A binder for this site faces a mixed chemical problem: leucine and aromatic side chains that favor burial lie among acidic groups and exposed backbone, which need polar partners once water is displaced. The target was a tyrosine-specific protein phosphatase domain-containing protein from Corallincola, and the starting binder was a helical miniprotein of 63 residues.

Target sequence: MTMPGKRLDKLPVYELNIPGCEGKIGLHPCPGKREGDQDFSEMMEQDLNDLLYWGAECCVTLMESEELVKHKVEDLGDKVSHFDMQWFHMPIPDEDLPNADFEARWPQVSKRLNNLLDSGCNVTLHCKGGTGRTGFIAARLLIERGMDKTEAEKLVKSLRPGALTMPCRREFLGLD

Starting binder sequence: MTQRERIIQKLRRIVQRSLERGEFTTTLFGPLEYLAEHPDPAIAAEAKRLLAEAERGRREAQQ

Backbone model:
């Protein structure tokens, strides 16, 4: 067992620093995800400890409910709440744009995320791998906060080089 | 409020909730044990104090 502070398999939290904002956005893969494993349940709570250690106040899950079931982490939201973090479930289809339900909820959810960030609180975003859907929503938040689109793309890709490659998501954000 | 203070307050809320409900699971002990080794000495010290409190509460609840 690896002791805290010296663990070799910590959840990677890619820290996005927003100019002029004390709160930070953490981009990460699904808690519990390990390369080669389809069952995330064994490591999920250990990875949530890493979010607490990092100082997360809020965790946004972009995976669809079916994905959470497939990877045996359907209790993720309950566990996030037990760690005294706020949880927002904002599912996005893995290979598509947000649907109408997402867009109807987004104004209220994004307002809450921005209030937390402006108060100096950290929020996290994740999907399965912490790159595609996660990078898309991270860039969306930056642009909606007033960041230049080119700068937002550059910042997100500096943390997750594979982000913002899907043409429909790029078009949605006005990147091309 | 500093990030140190936010982490400490979160740990305190987790412990308070568990004591009030009589629930002594890995969701309580995991973060306390993990943060007891935190490099920030203020966080580590409070996590250790809270861990001792949680252990006492578990023993008393097992009466």
């Amino acid at each position: 067992m690896t002791m805290p502070g010296k663990r070799l398999d910590k959840l990677p939290v890619y820290e996005l620093n927003i100019p002029g904002c004390e709160g930070k956005i953490g981009l990460h893969p699904c808690p519990g995800k390990r390369e080669g494993d389809q069952d995330f349940s064994e490591m999920m709570e250990q990875d949530l400890n890493d979010l607490l250690y990092w100082g997360a106040e809020c965790c946004v899950t972009l995976m669809e409910s079916e994905e959470l079931v497939k990877h045996k982490v359907e209790d993720l939201g309950d566990k996030v709440s037990h760690f005294d973090m706020q949880w927002f479930h904002m599912p996005i289809p893995d290979e598509d744009l947000p649907n109408a339900d997402f867009e109807a909820r987004w104004p209220q959810v994004s307002k809450r995320l921005n209030n937390l960030l402006d108060s100096g609180c950290n929020v996290t975003l994740h999907c399965k791998g912490g790159t595609g859907r996660t990078g898309f929503i991270a860039a969306r938040l930056l642009i909606e906060r007033g960041m230049d689109k080119t700068e937002a793309e550059k910042l997100v890709k500096s943390l997750r080089p594979g982000a913002l490659t899907m043409p429909c998501r790029r078009e949605f954000l006005g990147l091309d | 409020m500093t990030q140190r203070e936010r982490i400490i307050q979160k740990l305190r809320r987790i412990v308070q909730r568990s004591l009030e409900r009589g629930e002594f699971t890995t969701t309580l002990f995991g973060p306390l044990e993990y943060l007891a080794e935190h490099p920030d000495p203020a966080i580590a010290a409070e996590a250790k104090r809270l861990l001792a409190e949680a252990e006492r509460g578990r023993r008393e609840a097992q009466q």

All structures and binding outcomes here were computed, and none was measured. Each candidate was made from the baseline, the best design up to that point, and compared with it. Substituted residues always belong to the binder.

## Candidate 1: positions 34 and 37

The first candidate had glutamate in place of Tyr34 and tyrosine in place of Glu37, both on the second helix. Tyr34 had rested against the target's Asn49, Asp50 and Tyr53, hydrogen bonding to Asp50, while Glu37 had no steady partner. Predicted affinity fell sharply, and no reliable complex emerged. A carboxylate beside the target's Asp50 may have been repelled.

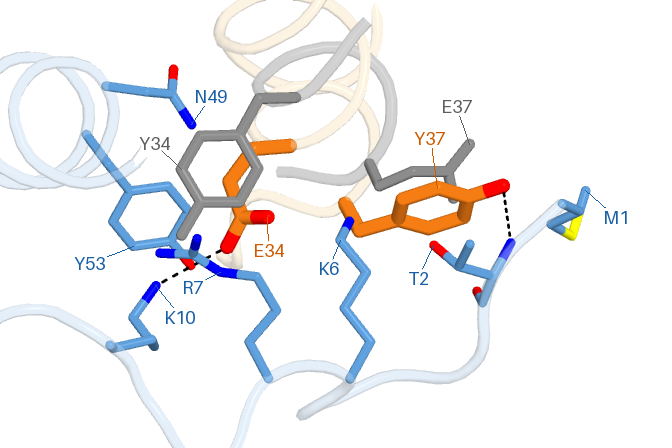
Glutamate at 34 and tyrosine at 37 near the target's Arg7, Asn49 and Tyr53, with old side chains gray, new ones orange and target residues blue. Only one of the repeated predictions is pictured each time, with dashes for its possible hydrogen bonds; the description keeps to bonds found in a majority of the models.

## Candidate 2: lysine and leucine

Lysine in place of Tyr34 and leucine in place of Glu37 altered the same contacting ring and its free neighbor. Predicted binding was greatly reduced, leaving the binder's placement uncertain. With either charge at 34 faring badly, lost ring packing was a plausible common cause, although position 37 changed both times.

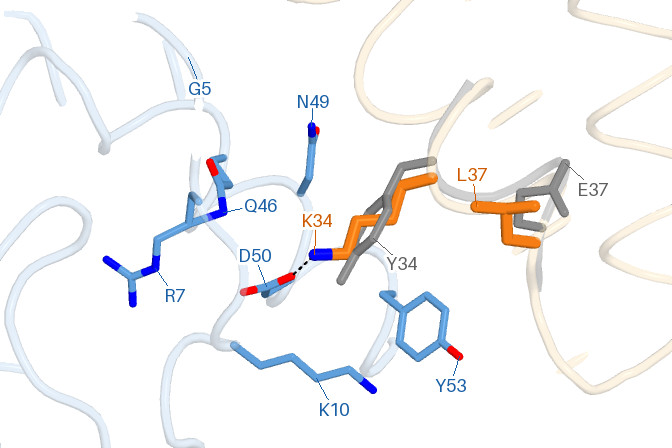
Lysine at 34 and leucine at 37, with the target's Asn49, Asp50 and Tyr53.

## Candidate 3: positions 31 and 34

Asparagine in place of Pro31, which lay against the target's Phe83, accompanied phenylalanine in place of Tyr34. The modelled interface deteriorated severely and had no dependable geometry. Phenylalanine lacks the hydroxyl for bonding to the target's Asp50, and asparagine is polar for a spot beside an aromatic ring, so either could have contributed.

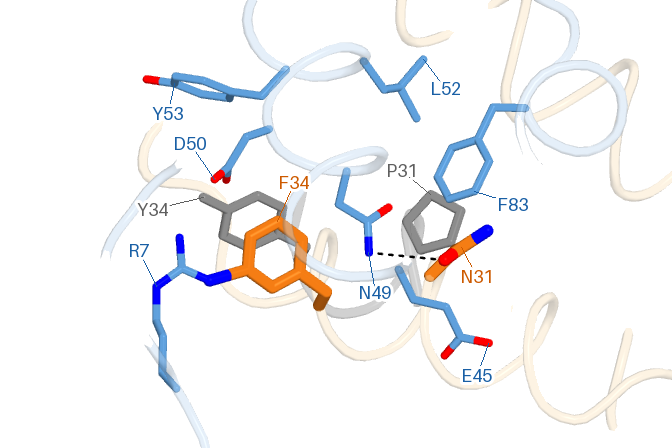
Asparagine at 31 and phenylalanine at 34, with the target's Asp50, Tyr53 and Phe83.

## Candidate 4: positions 6, 7, 14 and 30

The first helix received isoleucine in place of Arg6, serine in place of Ile7 and proline in place of Ile14, and the second alanine in place of Gly30. On the target, Arg6 had hydrogen bonded to the Ser119 backbone, Ile7 had touched Gly55, Ile14 had met Phe83, and Gly30 had grazed Asn49. The set was predicted to be highly damaging, with no settled binding mode. Proline, lacking a backbone NH, may have disrupted the middle of the helix.

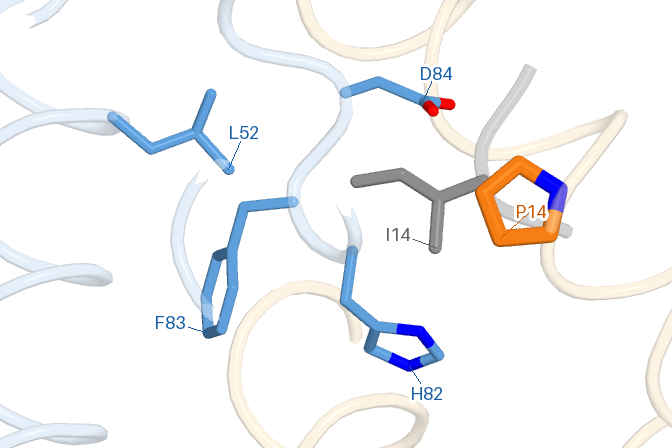
Proline in place of Ile14, with the target's Leu52, Phe83 and Asp84.

## Candidate 5: positions 3 and 27

Asparagine in place of Gln3 was paired with isoleucine in place of Thr27. Gln3 had only brushed the target around Gly55, whereas Thr27 sat against its His82 and Phe83. Predicted affinity rose, and this became the baseline.

Ile27 kept those partners and also reached the target's Glu45 and Lys79. Asn3 stayed marginal, and the binder's His38 gained a hydrogen bond to the backbone of the target's Tyr53. Isoleucine is branched like threonine but larger and nonpolar, so better burial was a likely, though unisolated, explanation.

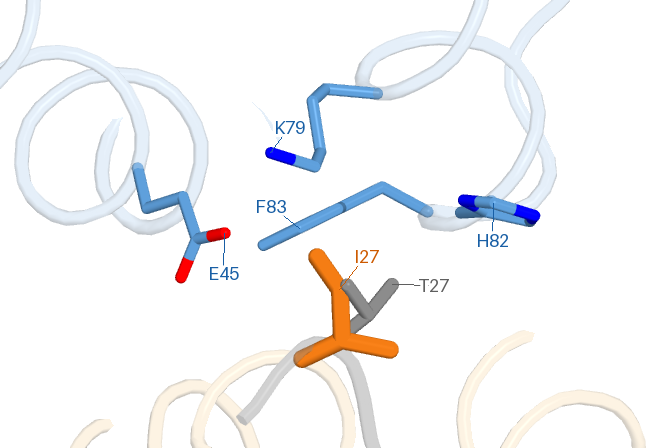
Isoleucine in place of Thr27, with the target's Glu45, Lys79, His82 and Phe83.

## Candidate 6: positions 3 and 39

Glutamine in place of the lightly engaged Asn3 restored the original residue, alongside lysine in place of Pro39, a loop residue resting on the target's Tyr53. This candidate was predicted to bind more tightly and was carried forward.

Gln3 now packed against the target's Gly55, and the backbone of Lys39 hydrogen bonded to its Tyr53. Removing proline frees a backbone NH and loosens the loop, which may have mattered more than the added charge.

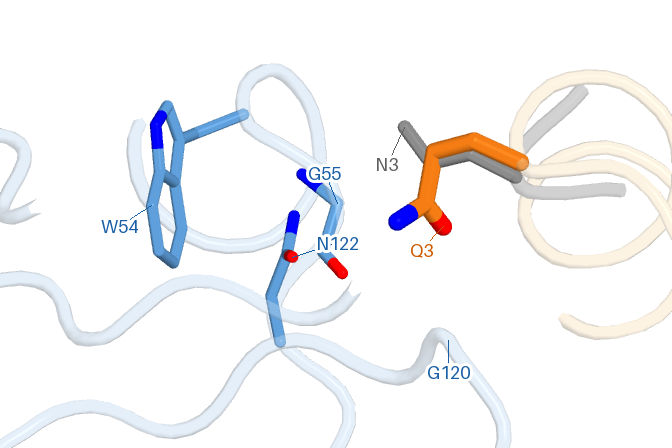
Glutamine in place of Asn3, with the target's Trp54, Gly55, Gly120 and Asn122.

## Candidate 7: positions 6 and 37

Next came glutamate in place of Arg6, the partner of the target's Ser119 and Cys121, and glutamine in place of Glu37, which by now grazed its Tyr53. Predicted binding was much reduced, and the complex could not be modelled with confidence. Arginine can donate a hydrogen bond to a backbone carbonyl and a carboxylate cannot, making position 6 the likelier cause.

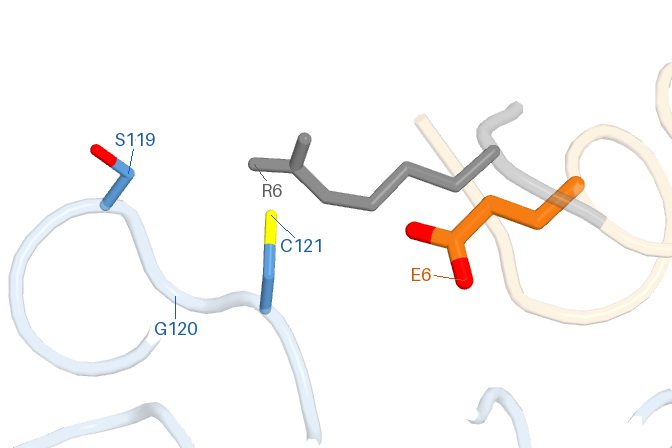
Glutamate in place of Arg6, with the target's Ser119, Gly120 and Cys121.

## Candidate 8: positions 3, 6, 31 and 35

This candidate combined leucine in place of Gln3, aspartate in place of Arg6, alanine in place of Pro31 and phenylalanine in place of Leu35. The first two old residues met the target's Gly55 and Ser119, respectively, and the others shared its Leu52 while touching Phe83 and Tyr53 in turn. Predicted affinity fell steeply, with no trustworthy pose. Reshaped nonpolar packing may have compounded the loss of arginine.

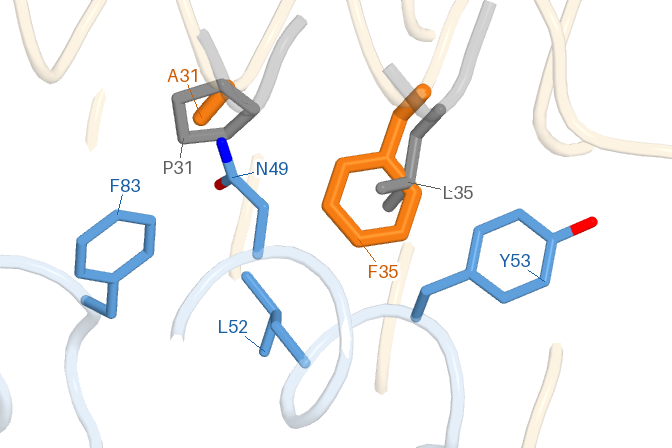
Alanine at 31 and phenylalanine at 35, with the target's Leu52, Tyr53 and Phe83.

## Candidate 9: positions 6 and 34

Glutamine in place of Arg6 and tryptophan in place of Tyr34 changed the residues bonded to the target's Ser119 and Asp50. The pair was predicted to be very damaging and gave no clear docking arrangement. Both newcomers can donate hydrogen bonds, but perhaps glutamine was too short or the indole too bulky.

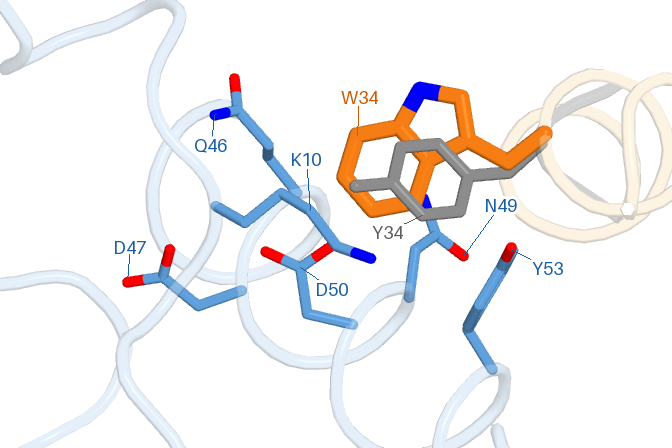
Tryptophan in place of Tyr34, laid onto the earlier design's pose beside the target's Asn49, Asp50 and Tyr53.

## Candidate 10: positions 10, 34, 35 and 39

Leucine in place of Lys10 came with lysine in place of Tyr34, phenylalanine in place of Leu35 and arginine in place of Lys39. The binder's Lys10 had formed salt bridges with the target's Glu57 and Asp84 and bonded to the Asp84 backbone; the others surrounded the target's Tyr53. The modelled interface deteriorated badly, and its contacts were unreliable. Leucine would leave those acids without their lysine partner, one of several possible costs.

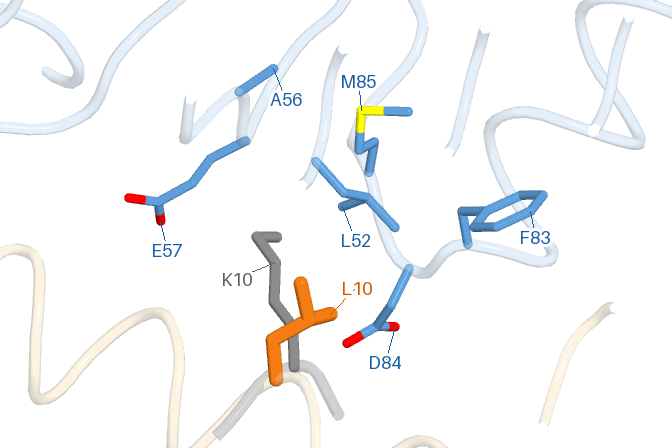
Leucine in place of the binder's Lys10, with the target's Leu52, Glu57 and Asp84.

## Candidate 11: positions 6, 17, 34 and 35

The substitutions were alanine in place of Arg6, glutamate in place of Arg17, histidine in place of Tyr34 and phenylalanine in place of Leu35. Arg6 and Arg17 had bonded to the target's backbone at Ser119 and His82, while the other two touched its Tyr53. Far weaker binding was predicted, without a credible pose. Losing donors at both ends of the first helix may have loosened it.

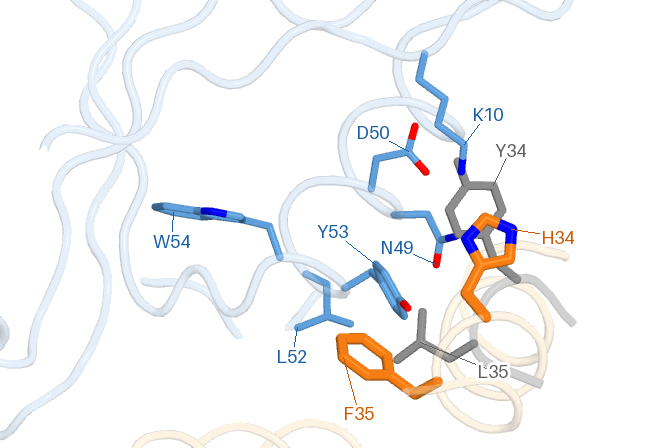
Histidine at 34 and phenylalanine at 35, with the target's Asp50, Leu52 and Tyr53.

## Candidate 12: positions 13, 14, 17 and 34

Asparagine in place of both Arg13 and Arg17 joined methionine in place of Ile14 and isoleucine in place of Tyr34. On the target, Arg13 had formed a salt bridge with Asp84, Arg17 had held His82, Ile14 had touched Phe83, and Tyr34 had bonded to Asp50. Predicted binding was reduced.

Met14 still met the target's Phe83, and Ile34 lay against its Arg7, Asn49 and Tyr53, so a modelled complex could form without tyrosine. However, Asn13 hardly reached the target's Asp84, Asn17 had no steady contact, and the binder's Lys10 lost its bridge to Asp84. The thinner polar network probably explained part of the decline.

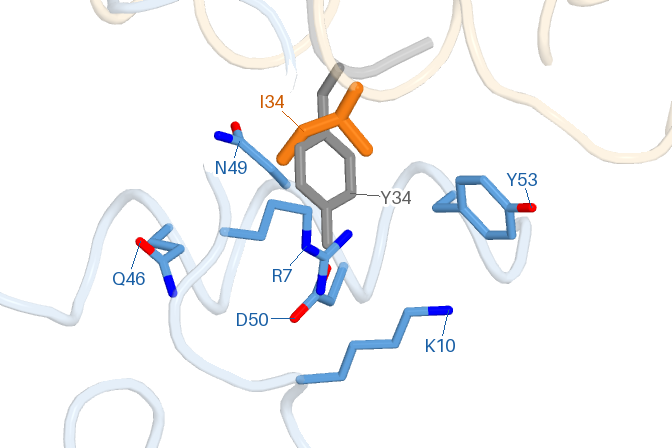
Isoleucine in place of Tyr34, with the target's Arg7, Asn49, Asp50 and Tyr53.

## Candidate 13: positions 3, 11, 31 and 34

Here asparagine stood in place of Gln3, methionine in place of Leu11, lysine in place of Pro31 and tryptophan in place of Tyr34. Gln3 had touched the target's Gly55, Leu11 had skimmed Leu52, Pro31 had packed against Leu52 and Phe83, and Tyr34 had bonded to Asp50. Predicted affinity fell a long way, and the binding mode was unresolved. Burying lysine against a nonpolar patch was one plausible penalty.

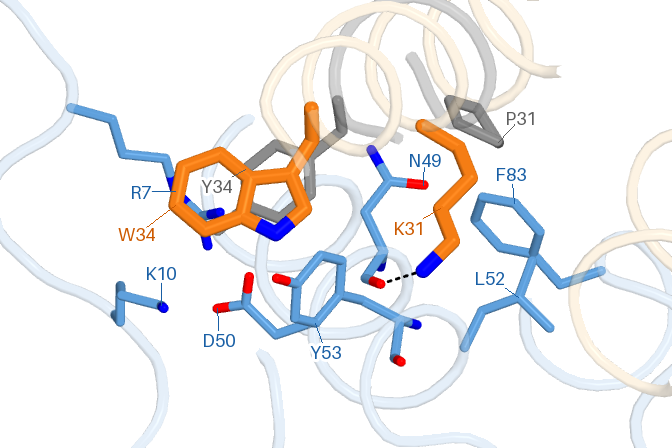
Lysine at 31 and tryptophan at 34, with the target's Asp50, Leu52, Tyr53 and Phe83.

## Candidate 14: positions 10, 31, 37 and 38

This set comprised glutamine in place of Lys10, histidine in place of Pro31, aspartate in place of Glu37 and tyrosine in place of His38. Lys10 had bridged the target's Glu57 and Asp84, Pro31 had touched its Leu52 and Phe83, and the last two lay by its Tyr53. Predicted binding was heavily reduced, with no convincing complex. Neutral glutamine cannot form salt bridges, though the other substitutions obscured its share.

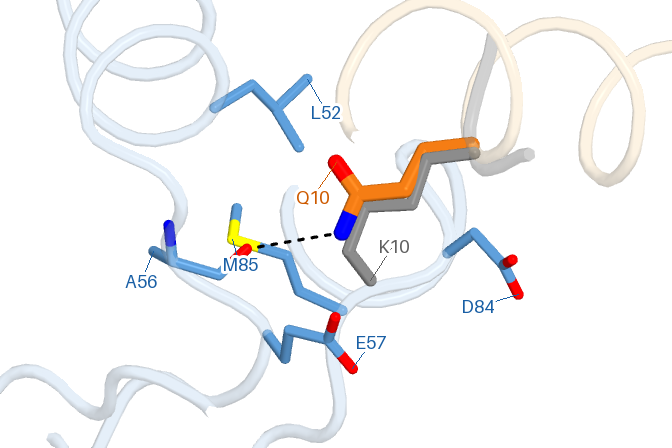
Glutamine in place of the binder's Lys10, with the target's Leu52, Glu57 and Asp84.

## Candidate 15: positions 26, 31, 35 and 53

Methionine in place of both Pro31 and Leu35 was combined with serine in place of Thr26 and valine in place of Glu53. Pro31 and Leu35 had covered the target's Leu52, Tyr53 and Phe83, Thr26 had hydrogen bonded to its Glu45, and the binder's Glu53, on the third helix, had no lasting contact. The modelled interface improved, giving a new baseline.

The methionines kept their predecessors' partners, while Ser26 and Val53 made no steady contact. The binder's Arg17 gained a salt bridge to the target's Asp84, and its Gln3, Lys10 and Arg13 lost some packing. Flexible nonpolar chains may have fitted the patch more closely, but the contacts alone did not explain the gain.

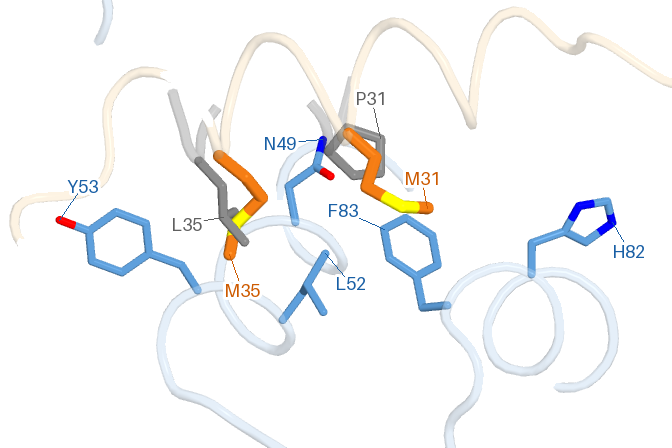
Methionines at 31 and 35, with the target's Leu52, Tyr53 and Phe83.

## Candidate 16: positions 6, 7, 17 and 31

Phenylalanine in place of Arg6, threonine in place of Ile7, serine in place of Arg17 and arginine in place of Met31 came together. The old residues had engaged, in order, the target's Ser119, Gly55, Asp84 and the Leu52 and Phe83 pair. The candidate was predicted to bind much more weakly, in no definite orientation. Removing charge from polar contacts while adding it at a nonpolar one probably suited neither.

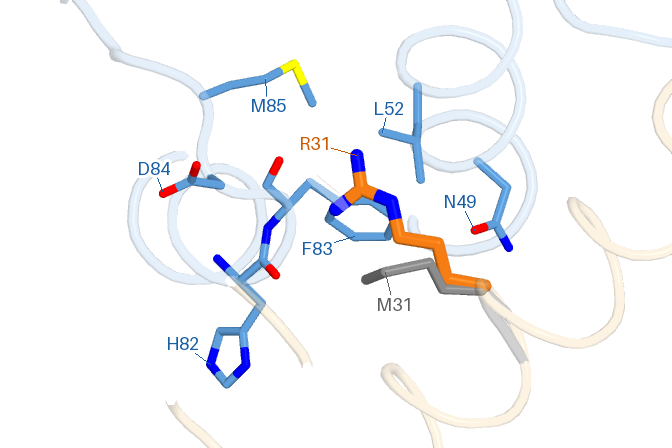
Arginine in place of Met31, laid onto the earlier design's pose beside the target's Leu52 and Phe83.

## Candidate 17: positions 27, 31, 35 and 39

Threonine in place of Ile27 and proline in place of Lys39 restored starting residues, alongside alanine in place of Met31 and asparagine in place of Met35. Ile27 and the methionines had spanned the target's Leu52, Tyr53, His82 and Phe83, and the Lys39 backbone had bonded to Tyr53. Predicted affinity fell drastically, and no firm pose remained. Smaller or more polar side chains presumably buried too little of this surface.

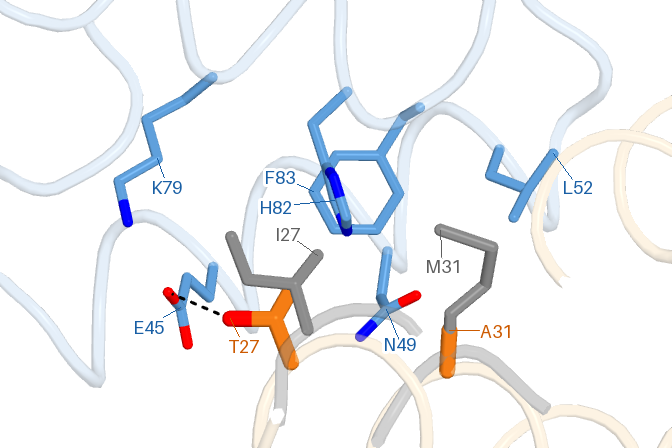
Threonine at 27 and alanine at 31, with the target's Leu52, His82 and Phe83.

## Candidate 18: positions 10 and 38

Histidine in place of Lys10 was paired with tyrosine in place of His38. Lys10 had bonded to the target's Glu57 and the Asp84 backbone, and His38 to the backbone of its Tyr53. The combination was predicted to be severely damaging, with placement in doubt. Short, mostly neutral histidine probably imitated lysine poorly, and tyrosine may have misplaced the donor at 38.

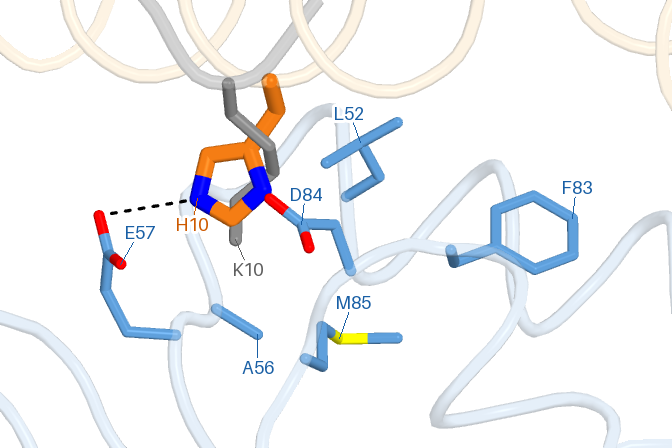
Histidine in place of the binder's Lys10, with the target's Leu52, Glu57 and Asp84.

## Candidate 19: positions 30 and 38

Threonine in place of Gly30, which grazed the target's Asn49, accompanied asparagine in place of His38, which both packed against and bonded to its Tyr53. Predicted binding was greatly reduced, and no contacts could be trusted. Threonine may have crowded the close approach of the helices, or asparagine may have missed the packing that a ring provided.

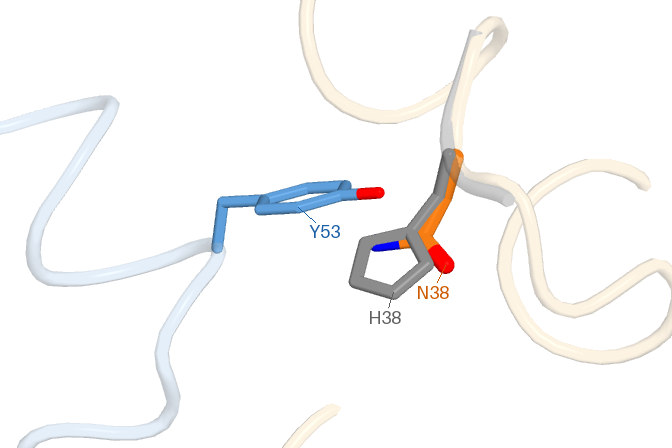
Asparagine in place of His38, with the target's Tyr53.

## What the predictions favored

The best design was candidate 15, which differed from the start by Ser26, Ile27, Met31, Met35, Lys39 and Val53. Its interface was modelled confidently, and its predicted binding was greatly improved over the start.

Final binder sequence: MTQRERIIQKLRRIVQRSLERGEFTSILFGMLEYMAEHKDPAIAAEAKRLLAVAERGRREAQQ

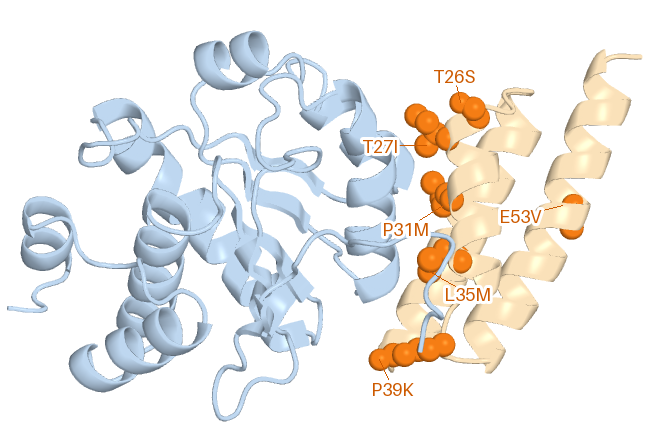
The final complex, with the target pale blue, the binder pale orange and side chains that differ from the start as orange spheres.

Because substitutions always came in groups, individual preferences remained inferences. On the first helix, the predictions favored long, positive side chains: Arg6 for the target's Ser119 backbone, Lys10 for its Glu57 and Asp84 backbone, and Arg13 and Arg17 for the Asp84 carboxylate. Between them, the binder's Ile7 and Ile14 supplied packing against the target's Gly55 and Phe83.

On the second helix, they favored nonpolar Ile27, Met31 and Met35 over the target's Leu52, Tyr53 and Phe83, with Tyr34 combining packing and hydrogen bonds to the target's Arg7 and Asp50. In the following loop, His38 and the backbone of residue 39 offered hydrogen bonds to the target's Tyr53.

The predictions argued against acidic or neutral replacements for the first helix's positive contacts, charged or polar residues at 31, phenylalanine or asparagine at 35, anything larger than glycine at 30, and proline in the middle of the first helix. Every candidate that replaced Arg6, Lys10, Tyr34 or His38 was predicted to bind more weakly.